# Substitutions in a minibinder against a Flammeovirga copper chaperone

The target is a copper chaperone from Flammeovirga, and the sequence used here may be one domain of the protein.

Target sequence: MKEIIIISSLLLATVTSCTTSTKKHETEIVVTTEQTQKTFKLKKFKSSCCVGIVQYSLKELDGFIMMKPNLDKSEITVWYDQNKSSEKEIVKAINTTPYKVI

Starting binder, 91 residues: SEEFERFLREMREVFREHPEISEAEAESMLEHLREMYERGEERHLRRIRRILEEYRRAGSPEERRELLRRIMEEARRGMIEIFKRKRRAAQ

Predicted starting complex, target first:
């Protein structure tokens, strides 16, 4: 069922014409989403307010995809596209907040 | 101020009534409320005080839990506004 739904939703005619005629070759775009994740321990990261502030700062990065907090451990896990943002940029964004990477 | 310190004591008692709120989270929230006061985030603090009045008159634990959720959301919004102002001032 899932395989059939995916194929059906793409619909035969539109798939072939859109991807090819736009002249954006998959190789020419060379767009590989290199999604990666990294977990950071943060100072004073103890409440939902902290989560909101860190998320606000991270959302400004082109490569940011999502974050998931673990308040019990004072950690966040950040998913990002390595082609658009570096780990160094992620750390820099977090460090603009009060909740510095340890 | 003495009025604000009384408000913080009331909020601490509210957090204590809710076991889902750890002591560490409660202390973090109290620090955030104090920062909102120090930074002049009066709009969100007024909304929180109003919700706290509803909390004191609530008739059920379920209603109190929902009102606490609203208080924490307002605090989160106030802290985000403070952070936005800091970012603009640094530019």
């Amino acid at each position: 069922m899932k395989e059939i739904i995916i194929i059906s939703s793409l619909l035969l005619a539109t798939v072939t014409s859109c991807t090819t005629s736009t002249k954006k070759h998959e190789t020419e775009i060379v767009v590989t989403t290199e999604q990666t994740q990294k977990t950071f321990k943060l100072k004073k990261f103890k409440s939902s307010c902290c989560v909101g502030i860190v998320q606000y700062s991270l959302k400004e990065l082109d490569g940011f995809i999502m974050m998931k907090p673990n308040l019990d451990k004072s950690e966040i896990t950040v998913w990002y596209d390595q082609n658009k943002s570096s780990e160094k940029e992620i750390v820099k964004a977090i460090n603009t907040t009060p909740y510095k990477v340890i | 101020s003495e009025e604000f310190e009384r408000f913080l004591r009331e909020m601490r008692e509210v957090f204590r009534e809710h076991p889902e709120i750890s002591e560490a989270e409660a202390e973090s929230m109290l620090e955030h409320l104090r920062e909102m006061y120090e930074r002049g985030e009066e709009r969100h603090l007024r909304r929180i005080r109003r919700i706290l009045e509803e909390y004191r008159r609530a008739g059920s634990p379920e209603e109190r839990r929902e009102l606490l959720r609203r208080i924490m959301e307002e605090a989160r919004r106030g802290m985000i506004e403070i952070f936005k102002r800091k970012r603009r001032a640094a530019q």

The target's site combines a helical surface (Ser48, Cys49, Cys50, Gly52, Ile53, Tyr56, Ser57, Glu60 and Thr96) with loop residues (Lys46, Ser47, Thr97, Pro98 and Tyr99). All structures and binding outcomes below come from computation rather than measurement.

Every substitution is in the binder. Each mutant is made from the running best, initially the starting binder, and is compared with it.

## 1. What does R49E do in helix 3?

Prediction: The mutant ranks about the same and is not kept. Neither the binder's Arg49 nor the glutamate replacing it has a steady contact with the target, which probably explains why reversing the charge matters so little.

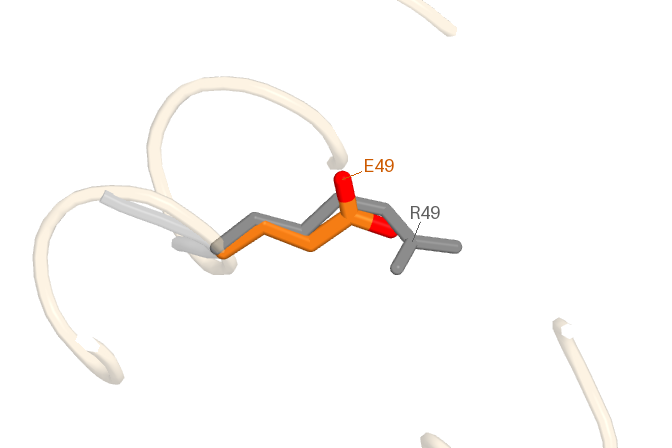
R49E, with no target residue near enough to draw; close-ups show old side chains in gray, new ones in orange and target residues in blue. Dashes in these pictures mark polar contacts in a single prediction; the text goes by what most predictions agree on, which may be fewer bonds.

## 2. How do E25L in helix 2 and R76S in helix 4 fare together?

Prediction: The mutant ranks far worse and is dropped. In the running best, Glu25 rests against the target's Ser47, and Arg76 against its Cys49. The mutant cannot be placed reliably, so its contacts are unknown. Leucine removes a polar group beside a polar loop and serine shortens a packing side chain; either could be responsible.

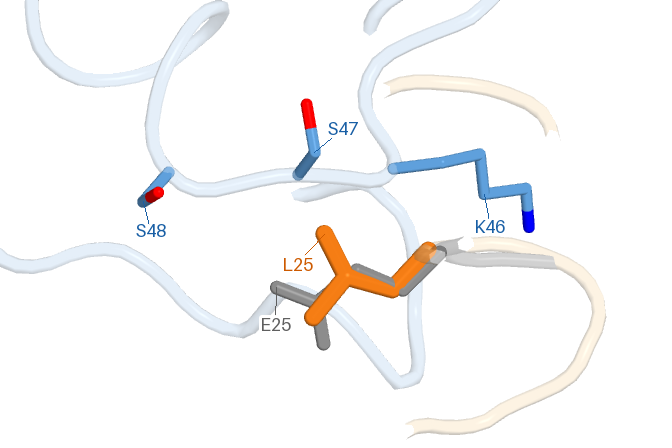
E25L overlaid on the earlier design's pose, beside target Lys46, Ser47 and Ser48.

## 3. What follows from I80V and F83W in helix 4?

Prediction: The modelled interface improves, and this mutant becomes the running best. Val80 sits against the target's Gly52, as isoleucine did. Phe83 lay against target Ile53, Tyr56, Ser57 and Thr97; tryptophan gives up the Ser57 packing, keeps the rest and reaches Thr96 and Pro98. The binder's Arg76 also gains contact with target Ser48. The broader ring plausibly covers this largely nonpolar patch better, though the two substitutions share the credit.

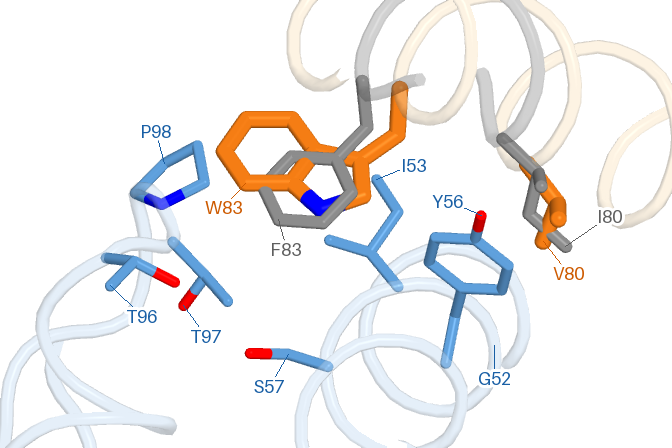
F83W and I80V with target Gly52, Ile53, Tyr56, Ser57, Thr96, Thr97 and Pro98.

## 4. What happens with M79L and W83F in helix 4?

Prediction: This pair scores far below the running best and is discarded. Met79 had covered target Cys49 and Ile53, and Trp83 the patch from Ile53 to Pro98, but the mutant has no dependable binding pose. Phenylalanine has a smaller ring, and branched leucine adapts less readily than methionine. Since the starting binder accommodates Phe83, that ring alone may not explain the loss.

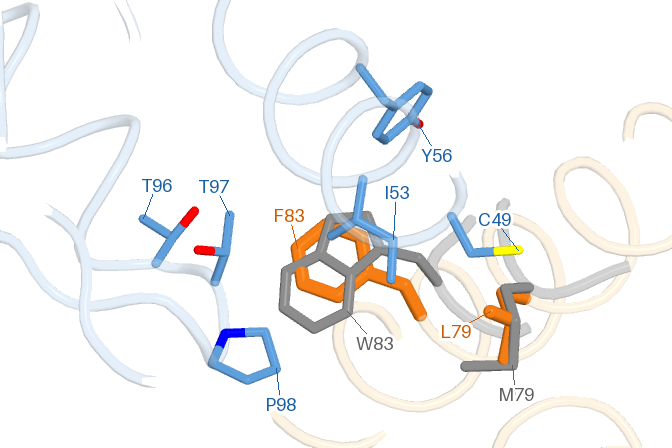
W83F and M79L with target Cys49, Ile53, Tyr56, Thr96, Thr97 and Pro98.

## 5. What is the effect of R76A in helix 4?

Prediction: The mutant ranks worse, so arginine stays. Arg76 lies across target Ser48, Cys49 and Gly52, whereas alanine only grazes the first two. Arginine's long side chain offers packing surface as well as charge, and that surface appears useful in this version of the binder.

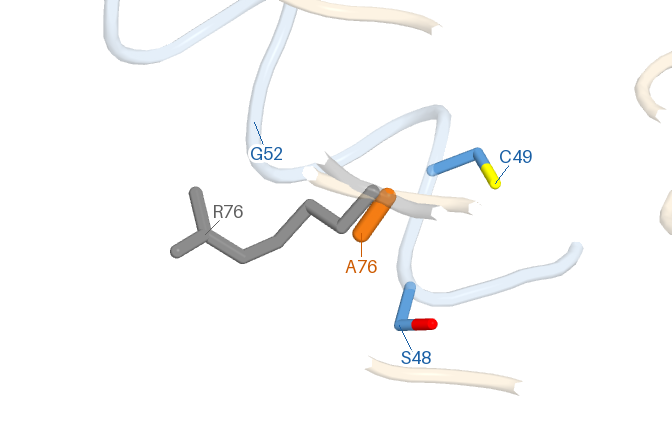
R76A with target Ser48, Cys49 and Gly52.

## 6. What does M72K do in helix 4?

Prediction: The ranking is essentially unchanged, and Met72 is retained. Methionine and lysine both just brush the target's Ser48. At the rim of the interface, a long, flexible side chain can probably carry a charge without having to bury it.

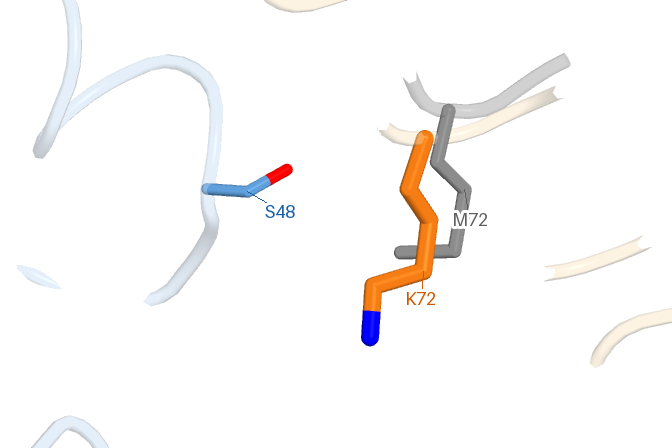
M72K beside target Ser48.

## 7. How does E25T fare in helix 2?

Prediction: The mutant ranks better and takes over as the running best. Like glutamate, Thr25 packs against target Ser47, but it also forms a hydrogen bond to the backbone of Lys46. Its short side chain seems to hold a hydroxyl at a suitable distance from the loop. Elsewhere, the binder's Trp83 gains a hydrogen bond to target Ser57, which may contribute.

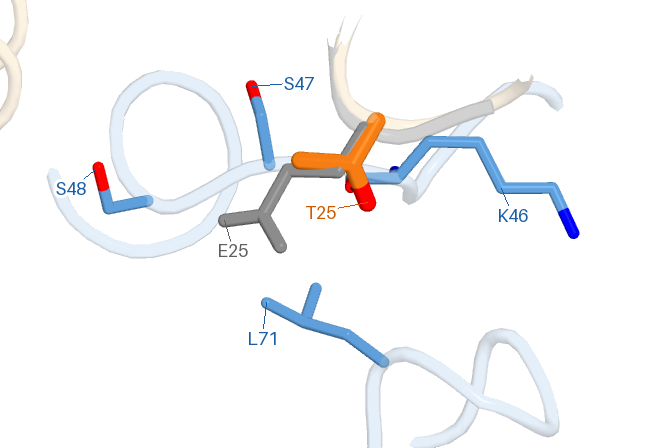
E25T with target Lys46, Ser47, Ser48 and Leu71.

## 8. What does R76A do with Thr25 in place?

Prediction: The modelled interface deteriorates sharply, and the substitution is set aside. Of arginine's partners on the target, Ser48, Cys49 and Gly52, alanine keeps only Cys49. The hydrogen bond from binder Trp83 to target Ser57 also disappears, suggesting that Arg76 helps to seat helix 4 in this design.

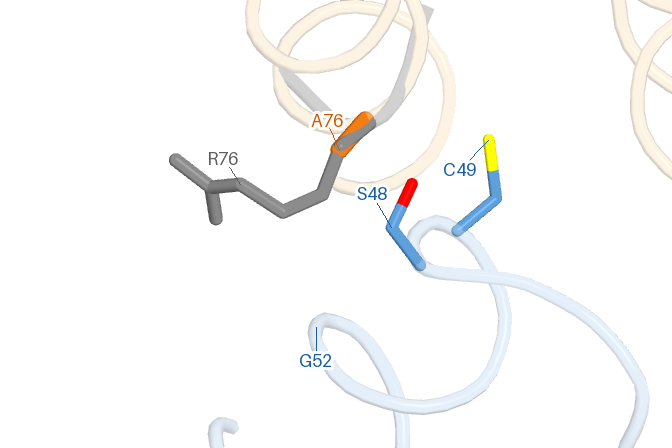
R76A in the Thr25 binder, with target Ser48, Cys49 and Gly52.

## 9. What comes of T25D in helix 2?

Prediction: The mutant falls far below the running best, which keeps Thr25. Threonine hydrogen-bonds to the target's Lys46 backbone and touches Ser47; with aspartate, no trustworthy pose emerges. Charge alone is an unlikely explanation, because earlier designs accommodate glutamate. The shorter aspartate may hold its carboxylate awkwardly close to the loop, and it cannot donate a hydrogen bond as a hydroxyl can.

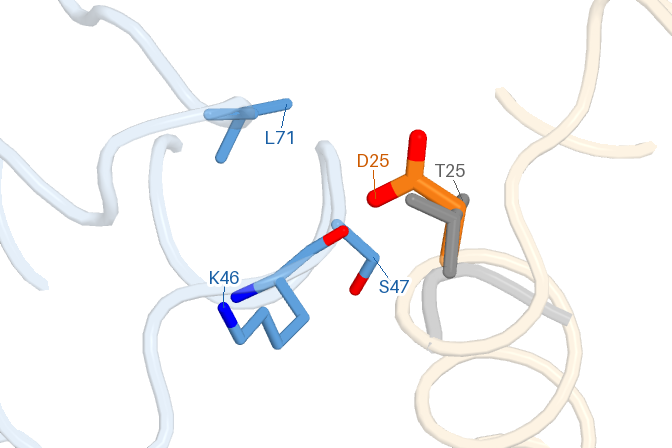
T25D superimposed on the earlier design's pose, with target Lys46, Ser47 and Leu71.

## 10. How does M79N fare in helix 4?

Prediction: It ranks worse and is not carried forward. Methionine contacts target Cys49 and Ile53, while asparagine reaches only Cys49. One likely cost is that a polar amide now faces a nonpolar surface with no hydrogen-bond partner.

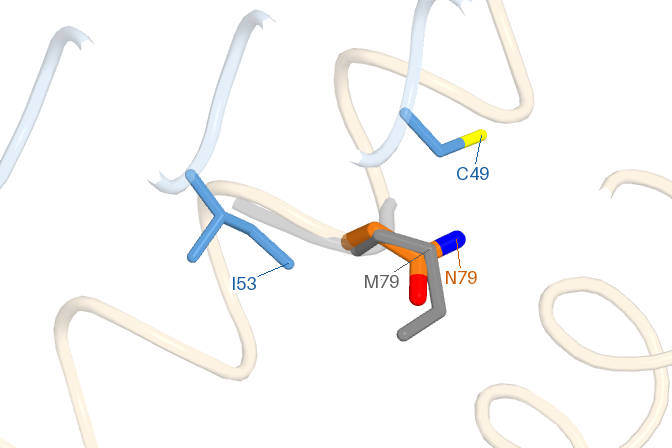
M79N with target Cys49 and Ile53.

## 11. What do R6E in helix 1 and I51L in helix 3 do together?

Prediction: The mutant ranks far worse, leaving the running best as it is. Neither position has a steady target contact before or after, so the contacts do not explain the result. An effect on the binder's own fold is possible but unconfirmed.

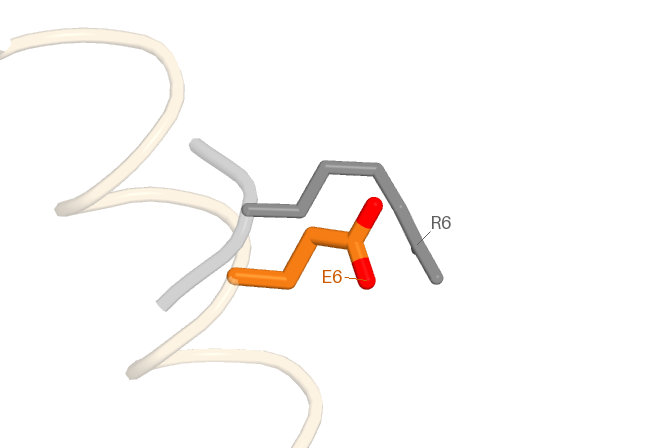
R6E, with no target residue close enough to be drawn.

## 12. What follows from R76V and R87H in helix 4?

Prediction: The pair scores far below the running best and is dropped. Arg76 had packed against target Ser48, Cys49 and Gly52, while Arg87 made a salt bridge with Glu60 and a hydrogen bond to Thr96. The mutant's placement is too uncertain to give contacts. Valine is short and less suited to helices, and histidine lacks arginine's reach and dependable charge, so either could contribute.

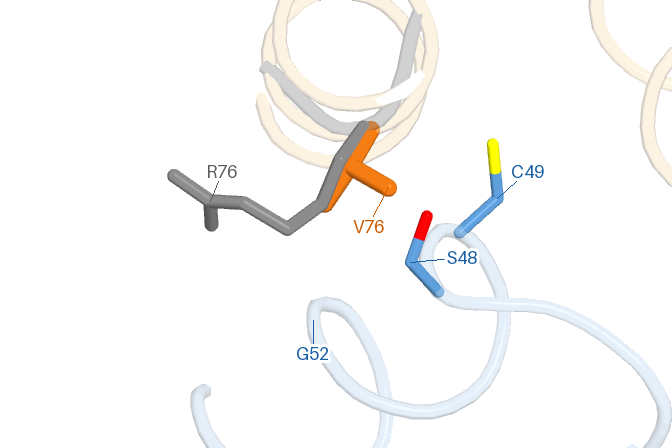
R76V laid over the earlier design's pose, with target Ser48, Cys49 and Gly52.

## 13. What is the effect of M79A in helix 4?

Prediction: The modelled interface improves, making this the new running best. Alanine keeps methionine's contact with target Cys49 and loses Ile53, while the binder's Met72 gains a backbone hydrogen bond to target Ser48. A small, helix-friendly residue may let helix 4 settle more snugly. Asparagine also lost Ile53, so its poorer result more likely reflects its polarity or shape than that missing contact.

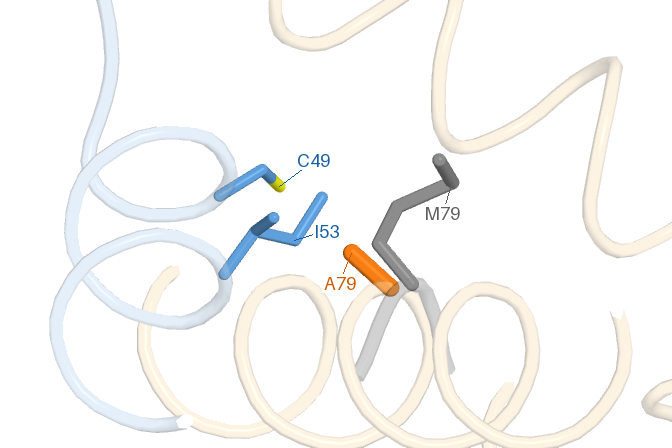
M79A with target Cys49 and Ile53.

## 14. How do A24T and S28N fare in helix 2?

Prediction: Together they rank far worse, and neither is kept. Ala24 and Ser28 both lie against target Lys46, and Ser28 hydrogen-bonds to Ser47. No convincing pose is found for the mutant. Both replacements are larger and may crowd the loop, but their effects cannot be separated.

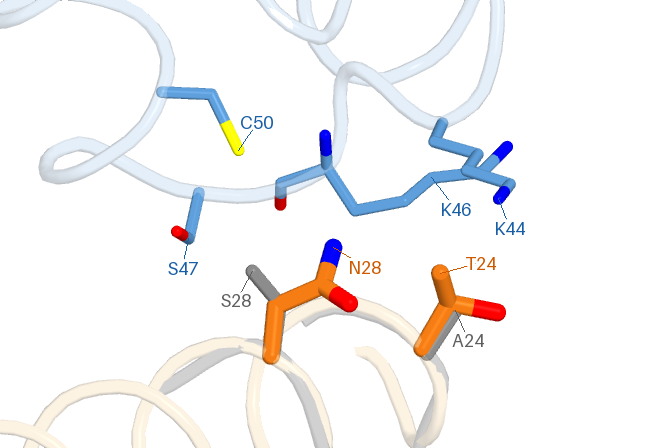
S28N and A24T overlaid on the earlier design's pose, with target Lys44, Lys46, Ser47 and Cys50.

## 15. What happens with T25E in helix 2 and Y55A in helix 3?

Prediction: The mutant ranks roughly level with the running best, which stays. Glu25 keeps the packing on target Ser47 but loses threonine's hydrogen bond to the Lys46 backbone. The bond from binder Met72 to target Ser48 goes too, and binder position 55 has no steady target contact in either form. Threonine's advantage may depend on the rest of the binder, or Y55A may offset its loss.

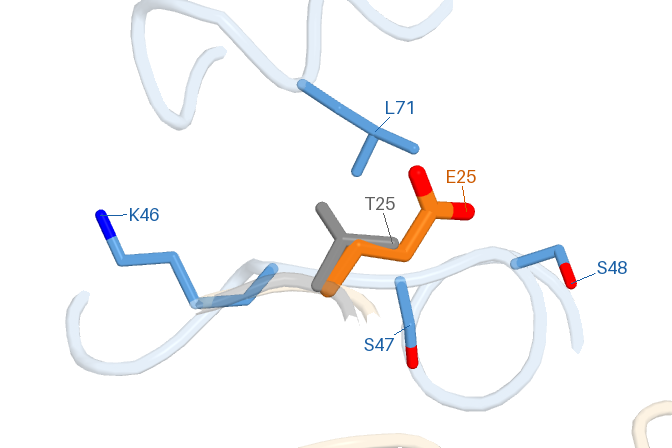
T25E with target Lys46, Ser47, Ser48 and Leu71.

## 16. What does R76A do with Ala79 in place?

Prediction: The ranking hardly moves, and Arg76 remains. Alanine holds contact with target Ser48 but gives up Cys49 and Gly52. The same substitution was costly in both designs containing Met79, so Ala79 may seat the helix in a way that relies less on arginine.

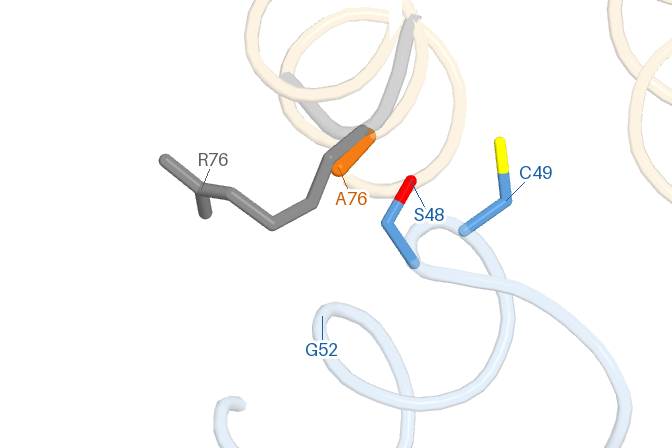
R76A in the Ala79 binder, with target Ser48, Cys49 and Gly52.

## 17. What comes of R34E in helix 2?

Prediction: The mutant scores about the same and is not adopted. Although helix 2 meets the target, neither arginine nor glutamate makes steady contact from this position, so its charge probably has little bearing on the interface.

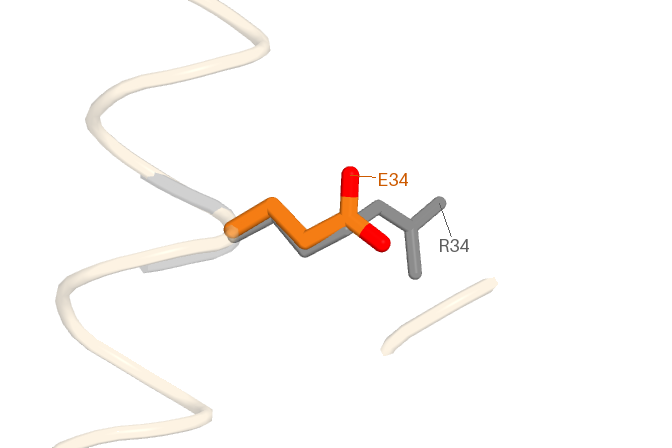
R34E, with no target residue within drawing range.

## 18. How does S28Y fare in helix 2?

Prediction: It ranks far worse, and serine stays. Ser28 fits against target Lys46 and hydrogen-bonds to Ser47, whereas the tyrosine mutant has no reliable pose. Tyrosine also has a hydroxyl, but carries it beyond a bulky ring. Along with the mutant containing S28N, this suggests there is little room beside the loop.

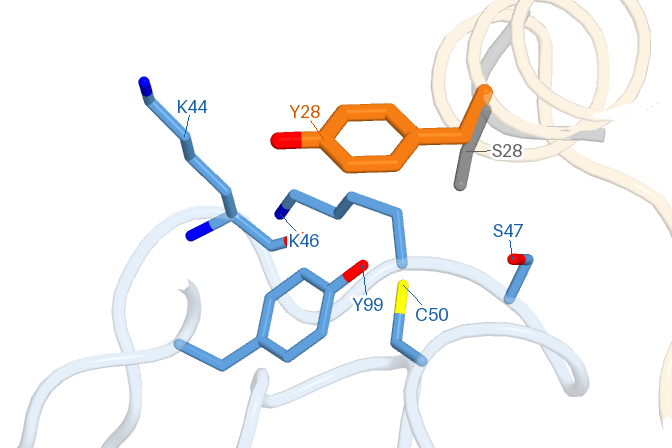
S28Y superimposed on the earlier design's pose, with target Lys44, Lys46, Ser47, Cys50 and Tyr99.

## 19. What is the effect of H32Y in helix 2?

Prediction: The mutant scores far below the running best and is discarded. His32 rests on target Cys49 and hydrogen-bonds to Tyr99; with tyrosine, the binder cannot be positioned with confidence. Histidine's compact ring combines packing with polar nitrogens, a geometry that the longer tyrosine probably cannot reproduce.

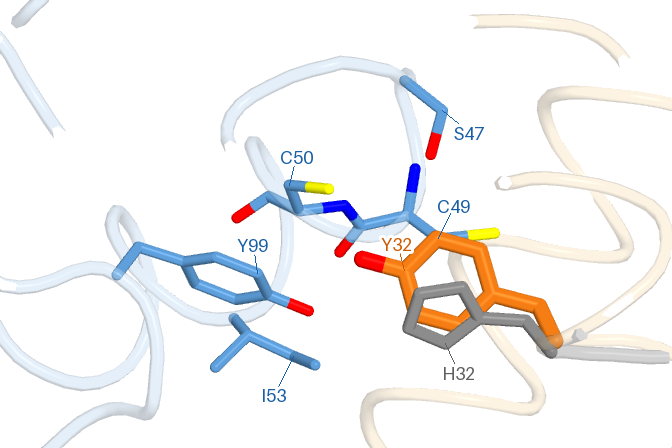
H32Y laid over the earlier design's pose, with target Ser47, Cys49, Cys50, Ile53 and Tyr99.

## Which design ranks best overall?

The best design comes from mutant 13 and carries E25T, M79A, I80V and F83W. It ranks far better than the starting binder, and its interface is predicted with confidence.

Final sequence: SEEFERFLREMREVFREHPEISEATAESMLEHLREMYERGEERHLRRIRRILEEYRRAGSPEERRELLRRIMEEARRGAVEIWKRKRRAAQ

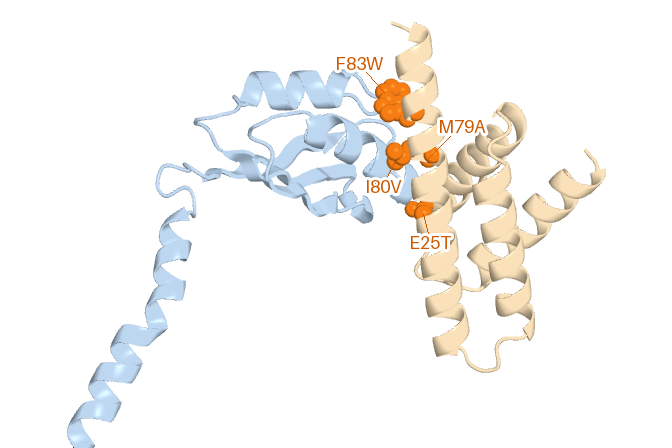
The whole final complex, with the target in pale blue, the binder in pale orange and side chains that differ from the start as orange spheres.

## What does this target want from a binder?

The predictions favor two binder helices that meet around the target's Cys49. On helix 2, they favor small residues facing the target's Lys46–Ser47 loop: Ala24 for packing, and Thr25 and Ser28 for hydrogen bonds, although glutamate can be tolerated at 25. Binder Met29 covers target Ser47 and Cys49, and binder His32 links Cys49 with Tyr99.

On helix 4, they favor a small nonpolar residue at 79, against target Cys49, and the pairing of Val80, over target Gly52 and Tyr56, with a broad Trp83 ring spanning Ile53, Tyr56 and the Thr96–Pro98 stretch. Binder Lys84 also packs against target Tyr56, and binder Arg87 supplies a long, positive partner for Glu60, though neither is tested alone. Binder Met72 adds a backbone hydrogen bond to target Ser48. Arginine is the safest choice tried at 76, but matters less once Ala79 is present.

The predictions argue against aspartate at binder position 25, tyrosine at 28 or 32, asparagine at 79, and shortening Arg76 while Met79 remains. They also call for care away from the interface, where reversing the charge at binder position 49 or 34 changes little, yet R6E with I51L ranks far worse.